The target is UPF0102 protein SAMN05720606_117100, from Paenibacillaceae.

Target sequence: MVEQGSGQKPSGKLTRQQKGKIGEEEACRWLVNQGYSILQRNWRCRSGEVDIIAVREDLLIFVEVRSRSSNSGFGTPQESVDQRKMQQVRSTAGVYIQMSGEHTRQIRFDVIAVMMNHFGKIMSINHLENAF

Starting binder sequence: SEEERERAELERALAGLLRAAAKVRRTGRERPSPELQAELFSSYVRFRQALLRVSQRRLRKAIAGLSPEEAERVRERHRRLRERVTEAAASLL

Co-folded model of the target and the binder:
Amino acid sequence: MVEQGSGQKPSGKLTRQQKGKIGEEEACRWLVNQGYSILQRNWRCRSGEVDIIAVREDLLIFVEVRSRSSNSGFGTPQESVDQRKMQQVRSTAGVYIQMSGEHTRQIRFDVIAVMMNHFGKIMSINHLENAF
Amino acid sequence: SEEERERAELERALAGLLRAAAKVRRTGRERPSPELQAELFSSYVRFRQALLRVSQRRLRKAIAGLSPEEAERVRERHRRLRERVTEAAASLL
């Protein structure tokens, strides 16, 4: 009679890439719950990438997702987008608008900040409309 | 005032779009550089953002106090004008 014990290593922390994926998935769920339809995820062109493109009626939004783990030690997570990233996202959005023909909807650029612990439990979501 | 700031930004955004389009035009039949193409599209988007802000403020003022039927006619007129302007701007791309 043999019971095999599980020798689990002290590991279960997420990588940066895993946290980004979880955060993006949560941002999509948040947006759907707020009445948006997700049009694209991780949409790329030569100019760059937009994390989420979504629509609600006459509003087309381009969303930057910021994922953070831990709120220890030094204040709120940075939710701002630097100037270089802003320009990149705008030019990428311009390519999308040209390709899709979305010349009539209102356009808006948002940030969604997702805070999670090291194991991926969502601690908060902050949706900053018109962030840039 | 906020209205003055929005109008000034629209003027700057339009000038930026026209400058970028002129640079692209000077390349003739050659494909513009990735940097210039990004400048053109980013300028177009900034113009769209600025135009919408000015247009929405003007619309809110124009429909204040109107009946629902009158307001809808004004909204439709503003929408058509905005579409013509954005169509013209898109032709620069």

All structures and outcomes here are model predictions, untested by experiment.

## Step 1: Positions 16, 37 and 52

What happens when the binder takes Gly16 to Glu, Gln37 to Ile and Leu52 to Tyr? Only Leu52, on helix 2, steadily touches the target, at Gln106.

Prediction: The modelled interaction gets stronger, and this design becomes the template for further swaps. Tyr52 lies against target Leu59, Gln106 and Arg108 and hydrogen bonds to Arg108, while binder Ser42 leaves target Ser91. Glu16 and Ile37 make no lasting contact, so the larger ring is a plausible cause, though not an isolated one.

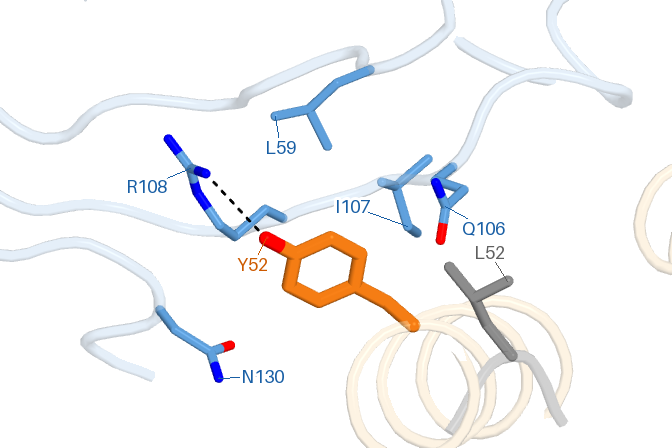
Leu52 to Tyr near target Leu59, Gln106 and Arg108, with the old side chain gray, the new one orange and target residues blue. Throughout, dashed lines are the polar contacts of just the one model drawn; the description keeps to bonds found in a majority of the models.

## Step 2: Positions 46 and 48

How does helix 2 respond to Arg46 to Ile with Arg48 to Pro? Arg46 sits near the like-charged target Arg90. Arg48 hydrogen bonds to the target backbone at His103 and Arg105 and rests against His103 and Ile107.

Prediction: A large predicted loss follows, with no reliable placement of the binder. Proline cannot donate those hydrogen bonds and tends to distort helices, though either swap could contribute.

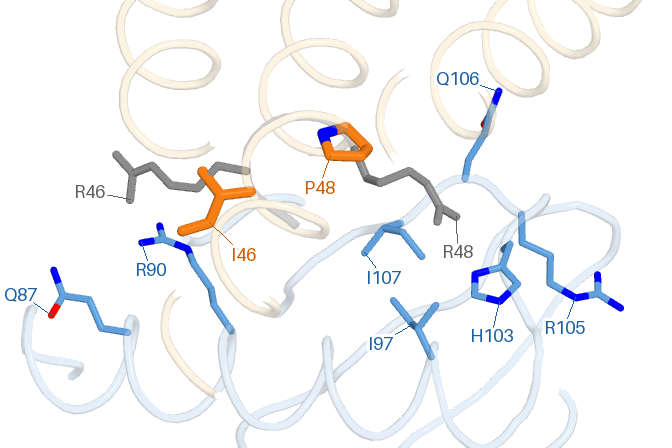
Arg48 to Pro and Arg46 to Ile, with target Arg90, His103, Arg105 and Ile107.

## Step 3: Positions 41, 44 and 48

What about Phe41 to Gln, Tyr44 to Trp and Arg48 to Glu, all on helix 2? Phe41 touches target Gln98, Tyr44 hydrogen bonds to target His103, and Arg48 holds the backbone of that same loop.

Prediction: The combination is strongly disfavored by the calculation, which finds no convincing bound arrangement. Glutamate probably suits the loop's carbonyl oxygens poorly, but the aromatic swaps may also matter.

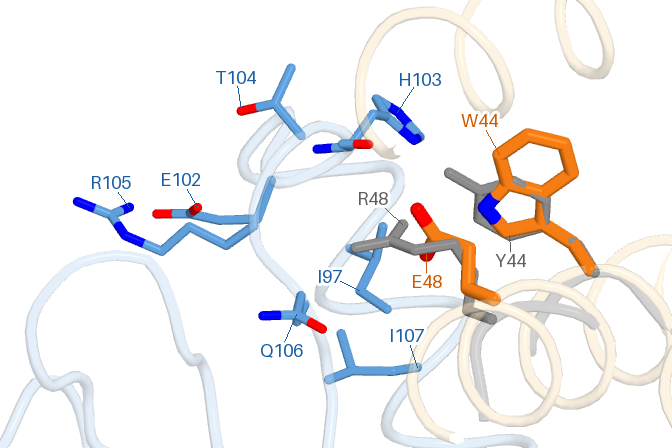
Arg48 to Glu and Tyr44 to Trp, overlaid near target Glu102, His103 and Arg105.

## Step 4: Position 48

What does binder Arg48 to Asp do alone? It replaces the side chain that reaches target His103, Arg105 and Ile107.

Prediction: The modelled interaction gets much weaker, and the binder's position becomes uncertain. Aspartate is short, negative and unable to donate side-chain hydrogen bonds, so it likely cannot hold the target loop.

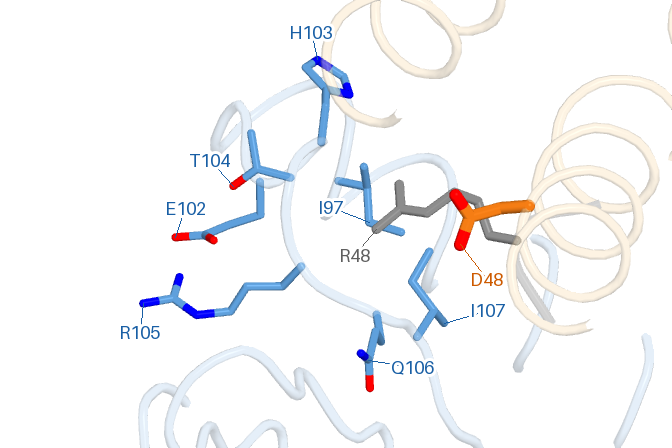
Arg48 to Asp beside target His103, Arg105 and Ile107.

## Step 5: Positions 49 and 53

How do Gln49 to Ile and Arg53 to His fare on helix 2? Gln49 touches target Phe109 and hydrogen bonds to Arg90 and the Phe132 backbone. Binder Arg53 hydrogen bonds to target Asn130.

Prediction: The pair comes out behind. Ile49 rests on target Ile107 and Phe109, while His53 has no stable partner. Binder Ser42 regains target Ser91, but Tyr52 stops packing against target Arg108. The lost hydrogen bonds may outweigh the added nonpolar contact.

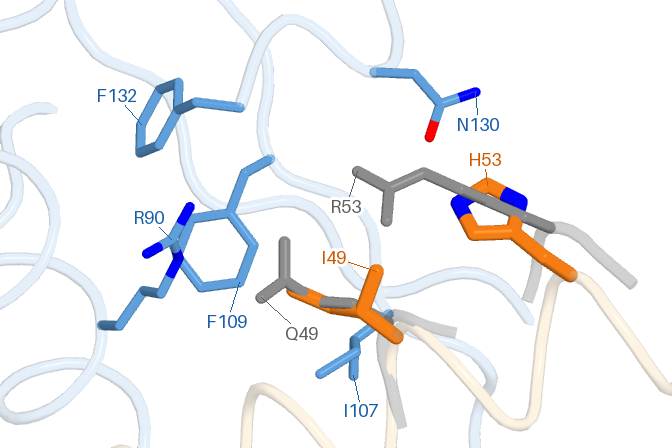
Gln49 to Ile and Arg53 to His, with target Arg90, Phe109, Asn130 and Phe132.

## Step 6: Positions 41, 45 and 48

What follows from binder Phe41 to His, Val45 to Glu and Arg48 to Lys? The old residues meet the target at Gln98, at Arg90 and Phe109, and around His103, respectively.

Prediction: The modelled interface deteriorates sharply, leaving no trustworthy complex. A charge pressed against target Phe109 could be costly, but the three effects cannot be separated.

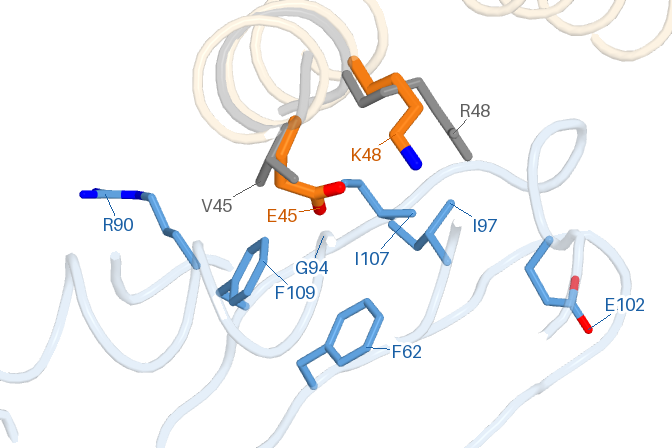
Arg48 to Lys and Val45 to Glu, overlaid near target Arg90, Glu102, Ile107 and Phe109.

## Step 7: Position 45

What does one extra carbon do in Val45 to Leu? This binder valine nestles against target Arg90 and Phe109.

Prediction: The result is a predicted loss. Leu45 keeps both partners and adds target Gly94. Binder Gln49, Arg82 and Glu87 gain contacts too, but Phe41 and Tyr44 lose target Gln98 and His103, respectively. The extra bulk may shift how helix 2 sits.

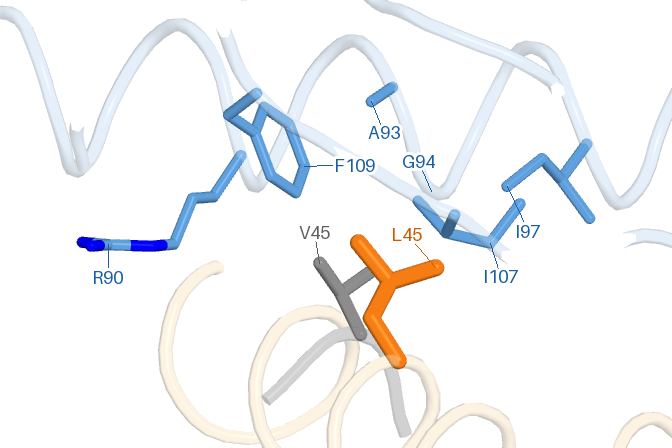
Val45 to Leu among target Arg90, Gly94 and Phe109.

## Step 8: Positions 31 and 52

How does the binder fare with Arg31 to Glu and Tyr52 to His? Arg31, in a loop, has no regular target partner, while Tyr52 spans target Leu59, Gln106 and Arg108.

Prediction: This design comes out ahead and becomes the template. His52 touches only target Gln106, and Glu31 stays unengaged. Binder Phe41 and Ser42 gain contacts with target Ser91, Tyr44 releases target His103, and Gln49 trades its hydrogen bond to target Arg90 for one to the Ile107 backbone. Better seating of the helix or the altered charge might be responsible; the contacts do not settle which.

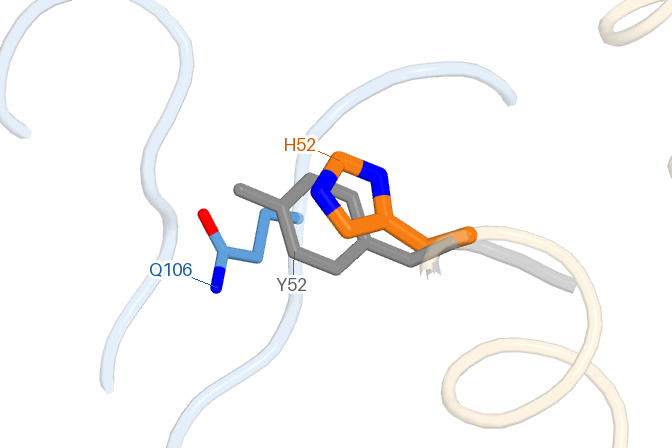
Tyr52 to His, overlaid beside target Gln106.

## Step 9: Position 48

What happens with binder Arg48 to Lys alone? The arginine now hydrogen bonds to the target backbone at Glu102 and Arg105 and leans on His103 and Ile107.

Prediction: The calculation heavily disfavors it. Lys48 touches target Ile107 and bonds to the His103 backbone instead. Binder Ser42, Gln49 and Thr86 lose hydrogen bonds, although Tyr44 regains one. Positive charge seems insufficient without arginine's broad guanidinium group, which can bridge separate carbonyls.

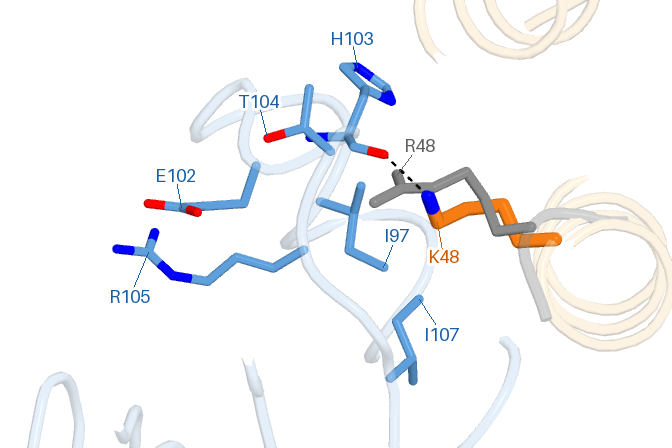
Arg48 to Lys, with target Glu102, His103, Arg105 and Ile107.

## Step 10: Position 42

What does Ser42 to Asp do on helix 2? The serine touches target Arg90 and Ser91 and hydrogen bonds to the Ser91 backbone.

Prediction: The modelled interface improves, and the swap joins the template. Asp42 meets target Gln87 and forms a salt bridge with Arg90. The backbone of binder Ala38 gains a hydrogen bond to target Ser91, while Gln49 loses its bond to target Ile107. Charge pairing is the likely benefit, especially with the positive binder Arg46 also near target Arg90.

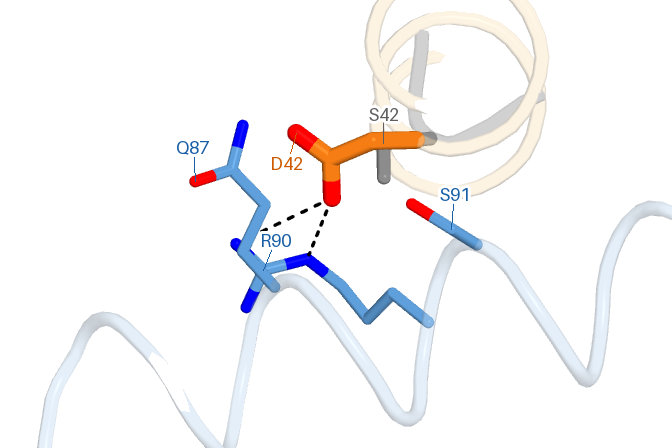
Ser42 to Asp near target Gln87, Arg90 and Ser91.

## Step 11: Positions 46, 82 and 83

What comes of binder Arg46 to Lys, Arg82 to Glu and Glu83 to Arg? Arg46 lies against target Arg90. On helix 3, Arg82 forms a salt bridge with target Asp58 and bonds to the Thr104 backbone, while Glu83 only grazes target His103 and Thr104.

Prediction: The modelled interaction is essentially unchanged, and the template stays. Lys46 behaves like the arginine, Glu82 disengages, and Arg83 settles on target Thr104. That contact, with new packing by binder Asp42 and Tyr44, may offset the lost bridge.

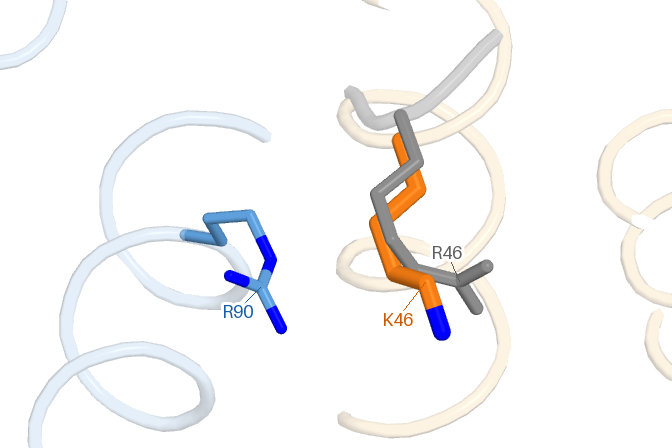
Arg46 to Lys next to target Arg90.

## Step 12: Position 86

How does Thr86 to Arg play out on helix 3? The threonine rests on target His103 and hydrogen bonds to its backbone.

Prediction: The modelled interaction gets weaker. Arg86 bonds to the target Thr104 backbone, which binder Arg82 releases, and Arg48 shifts a bond from target Glu102 to His103. The long side chain appears to disturb its neighbors' hold on the loop.

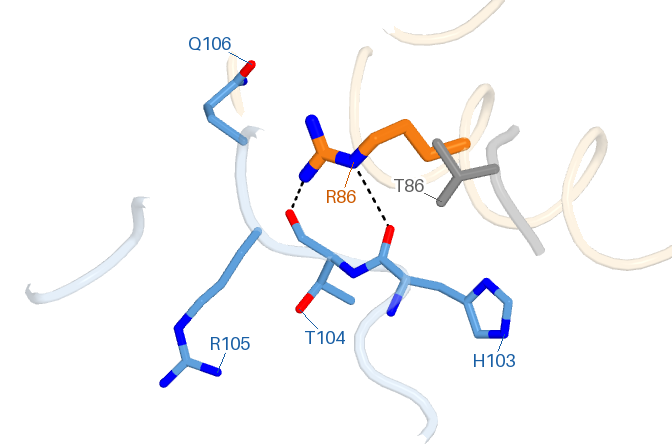
Thr86 to Arg beside target His103 and Thr104.

## Step 13: Position 42

What is the effect of binder Asp42 to Pro? The aspartate touches target Gln87 and pairs with Arg90.

Prediction: The predicted loss is large. Pro42 contacts only target Ser91, which binder Ala38 and Phe41 both lose. Removing the salt bridge and straining the helix probably each contribute.

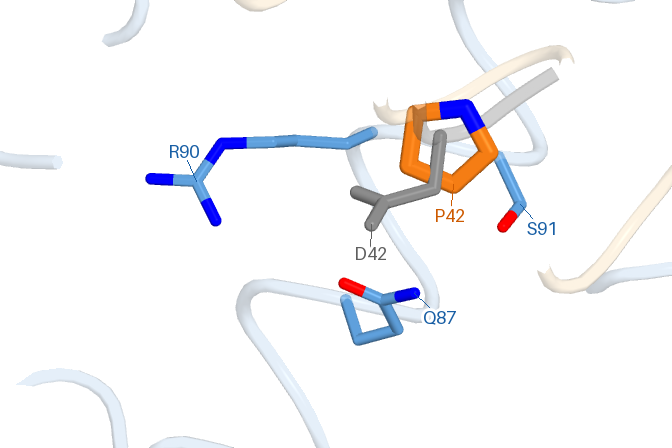
Asp42 to Pro, with target Gln87, Arg90 and Ser91.

## Step 14: Position 48

What about a neutral amide, with binder Arg48 to Asn? The arginine links the target Glu102 and Arg105 backbones and touches His103 and Ile107.

Prediction: It comes out far behind. Asn48 retains only target Ile107, while binder Asp42 and Arg46 lose packing against target Gln87 and Arg90, respectively. Asparagine can donate hydrogen bonds but is presumably too short to reach the loop.

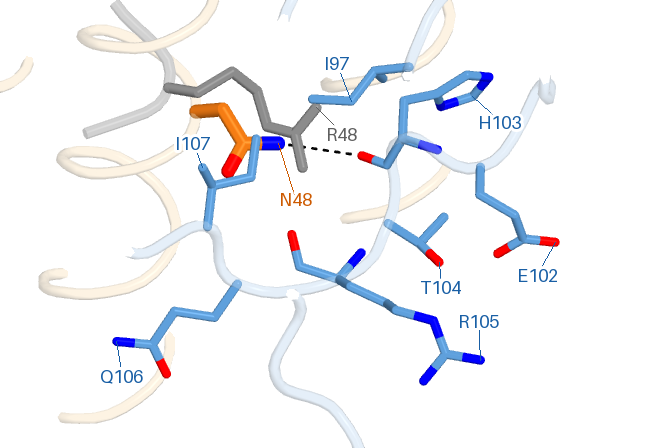
Arg48 to Asn near target Glu102, Arg105 and Ile107.

## Step 15: Positions 41 and 87

How do binder Phe41 to Leu and Glu87 to His fare? Phe41 covers Ser91, Gly94, Val95 and Gln98 on the target helix, and Glu87, on helix 3, touches target His103.

Prediction: The modelled interface deteriorates greatly. Leu41 reaches only target Ser91 and Gly94, while His87 keeps target His103. Losing the ring's broad coverage is the likelier cause, though the swaps are not separated.

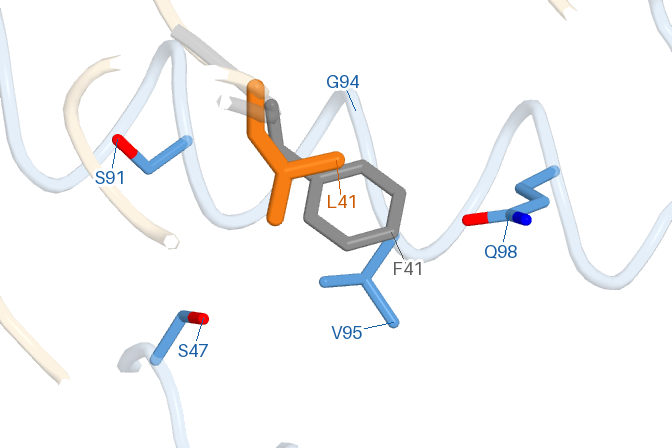
Phe41 to Leu, with target Ser91, Gly94, Val95 and Gln98.

## Step 16: Positions 45 and 56

What do Val45 to Phe and Gln56 to Leu do on helix 2? Val45 sits against target Arg90 and Phe109, while Gln56 has no consistent target contact.

Prediction: The pair is strongly disfavored by the calculation, and no dependable binding arrangement emerges. Crowding at position 45 would fit the leucine result, although Leu56 may share responsibility.

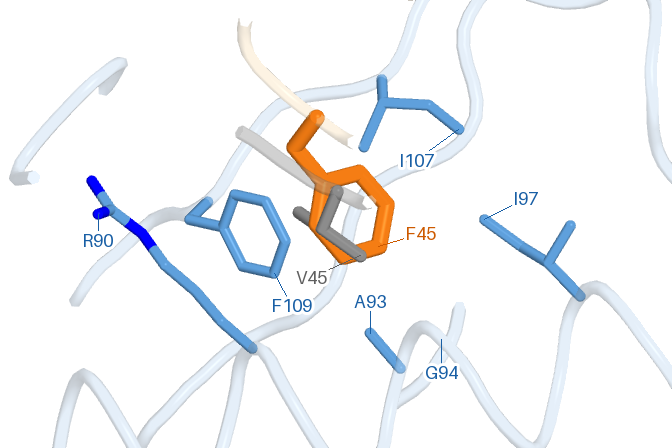
Val45 to Phe among target Arg90, Gly94, Ile97 and Phe109.

## What the predictions favor

The best design is the template from step 10, far ahead of the start in the prediction. It carries Gly16 to Glu, Arg31 to Glu, Gln37 to Ile, Ser42 to Asp and Leu52 to His.

Final binder sequence: SEEERERAELERALAELLRAAAKVRRTGREEPSPELIAELFDSYVRFRQALHRVSQRRLRKAIAGLSPEEAERVRERHRRLRERVTEAAASLL

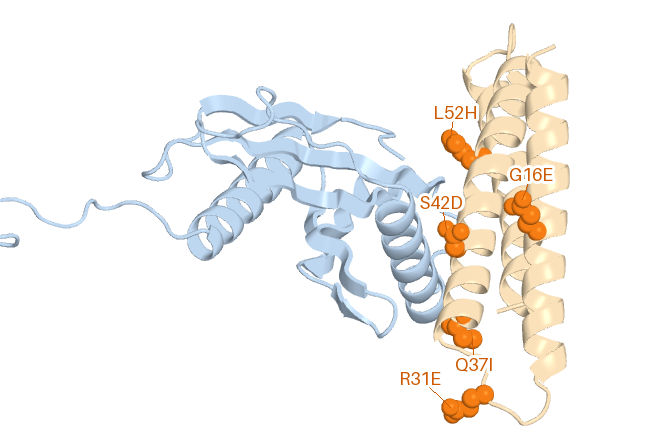
The final complex, with the target pale blue, the binder pale orange and side chains that differ from the start as orange spheres.

Binder helix 2 carries most of the modelled interface. The predictions favor arginine at 48 to hold the target backbone at Glu102 and Arg105, aspartate at 42 to pair with target Arg90, and a compact valine at 45 against target Phe109. On helix 3, they prefer the small, polar Thr86 to arginine beside target His103.

With less certainty, because these swaps come in groups, they favor phenylalanine at 41 across the target helix, the polar Gln49 and Arg53, and histidine at 52, which ends up hydrogen bonded to target Gln106. They argue against proline in helix 2, extra bulk at 45 and, most consistently, replacing Arg48, even with lysine.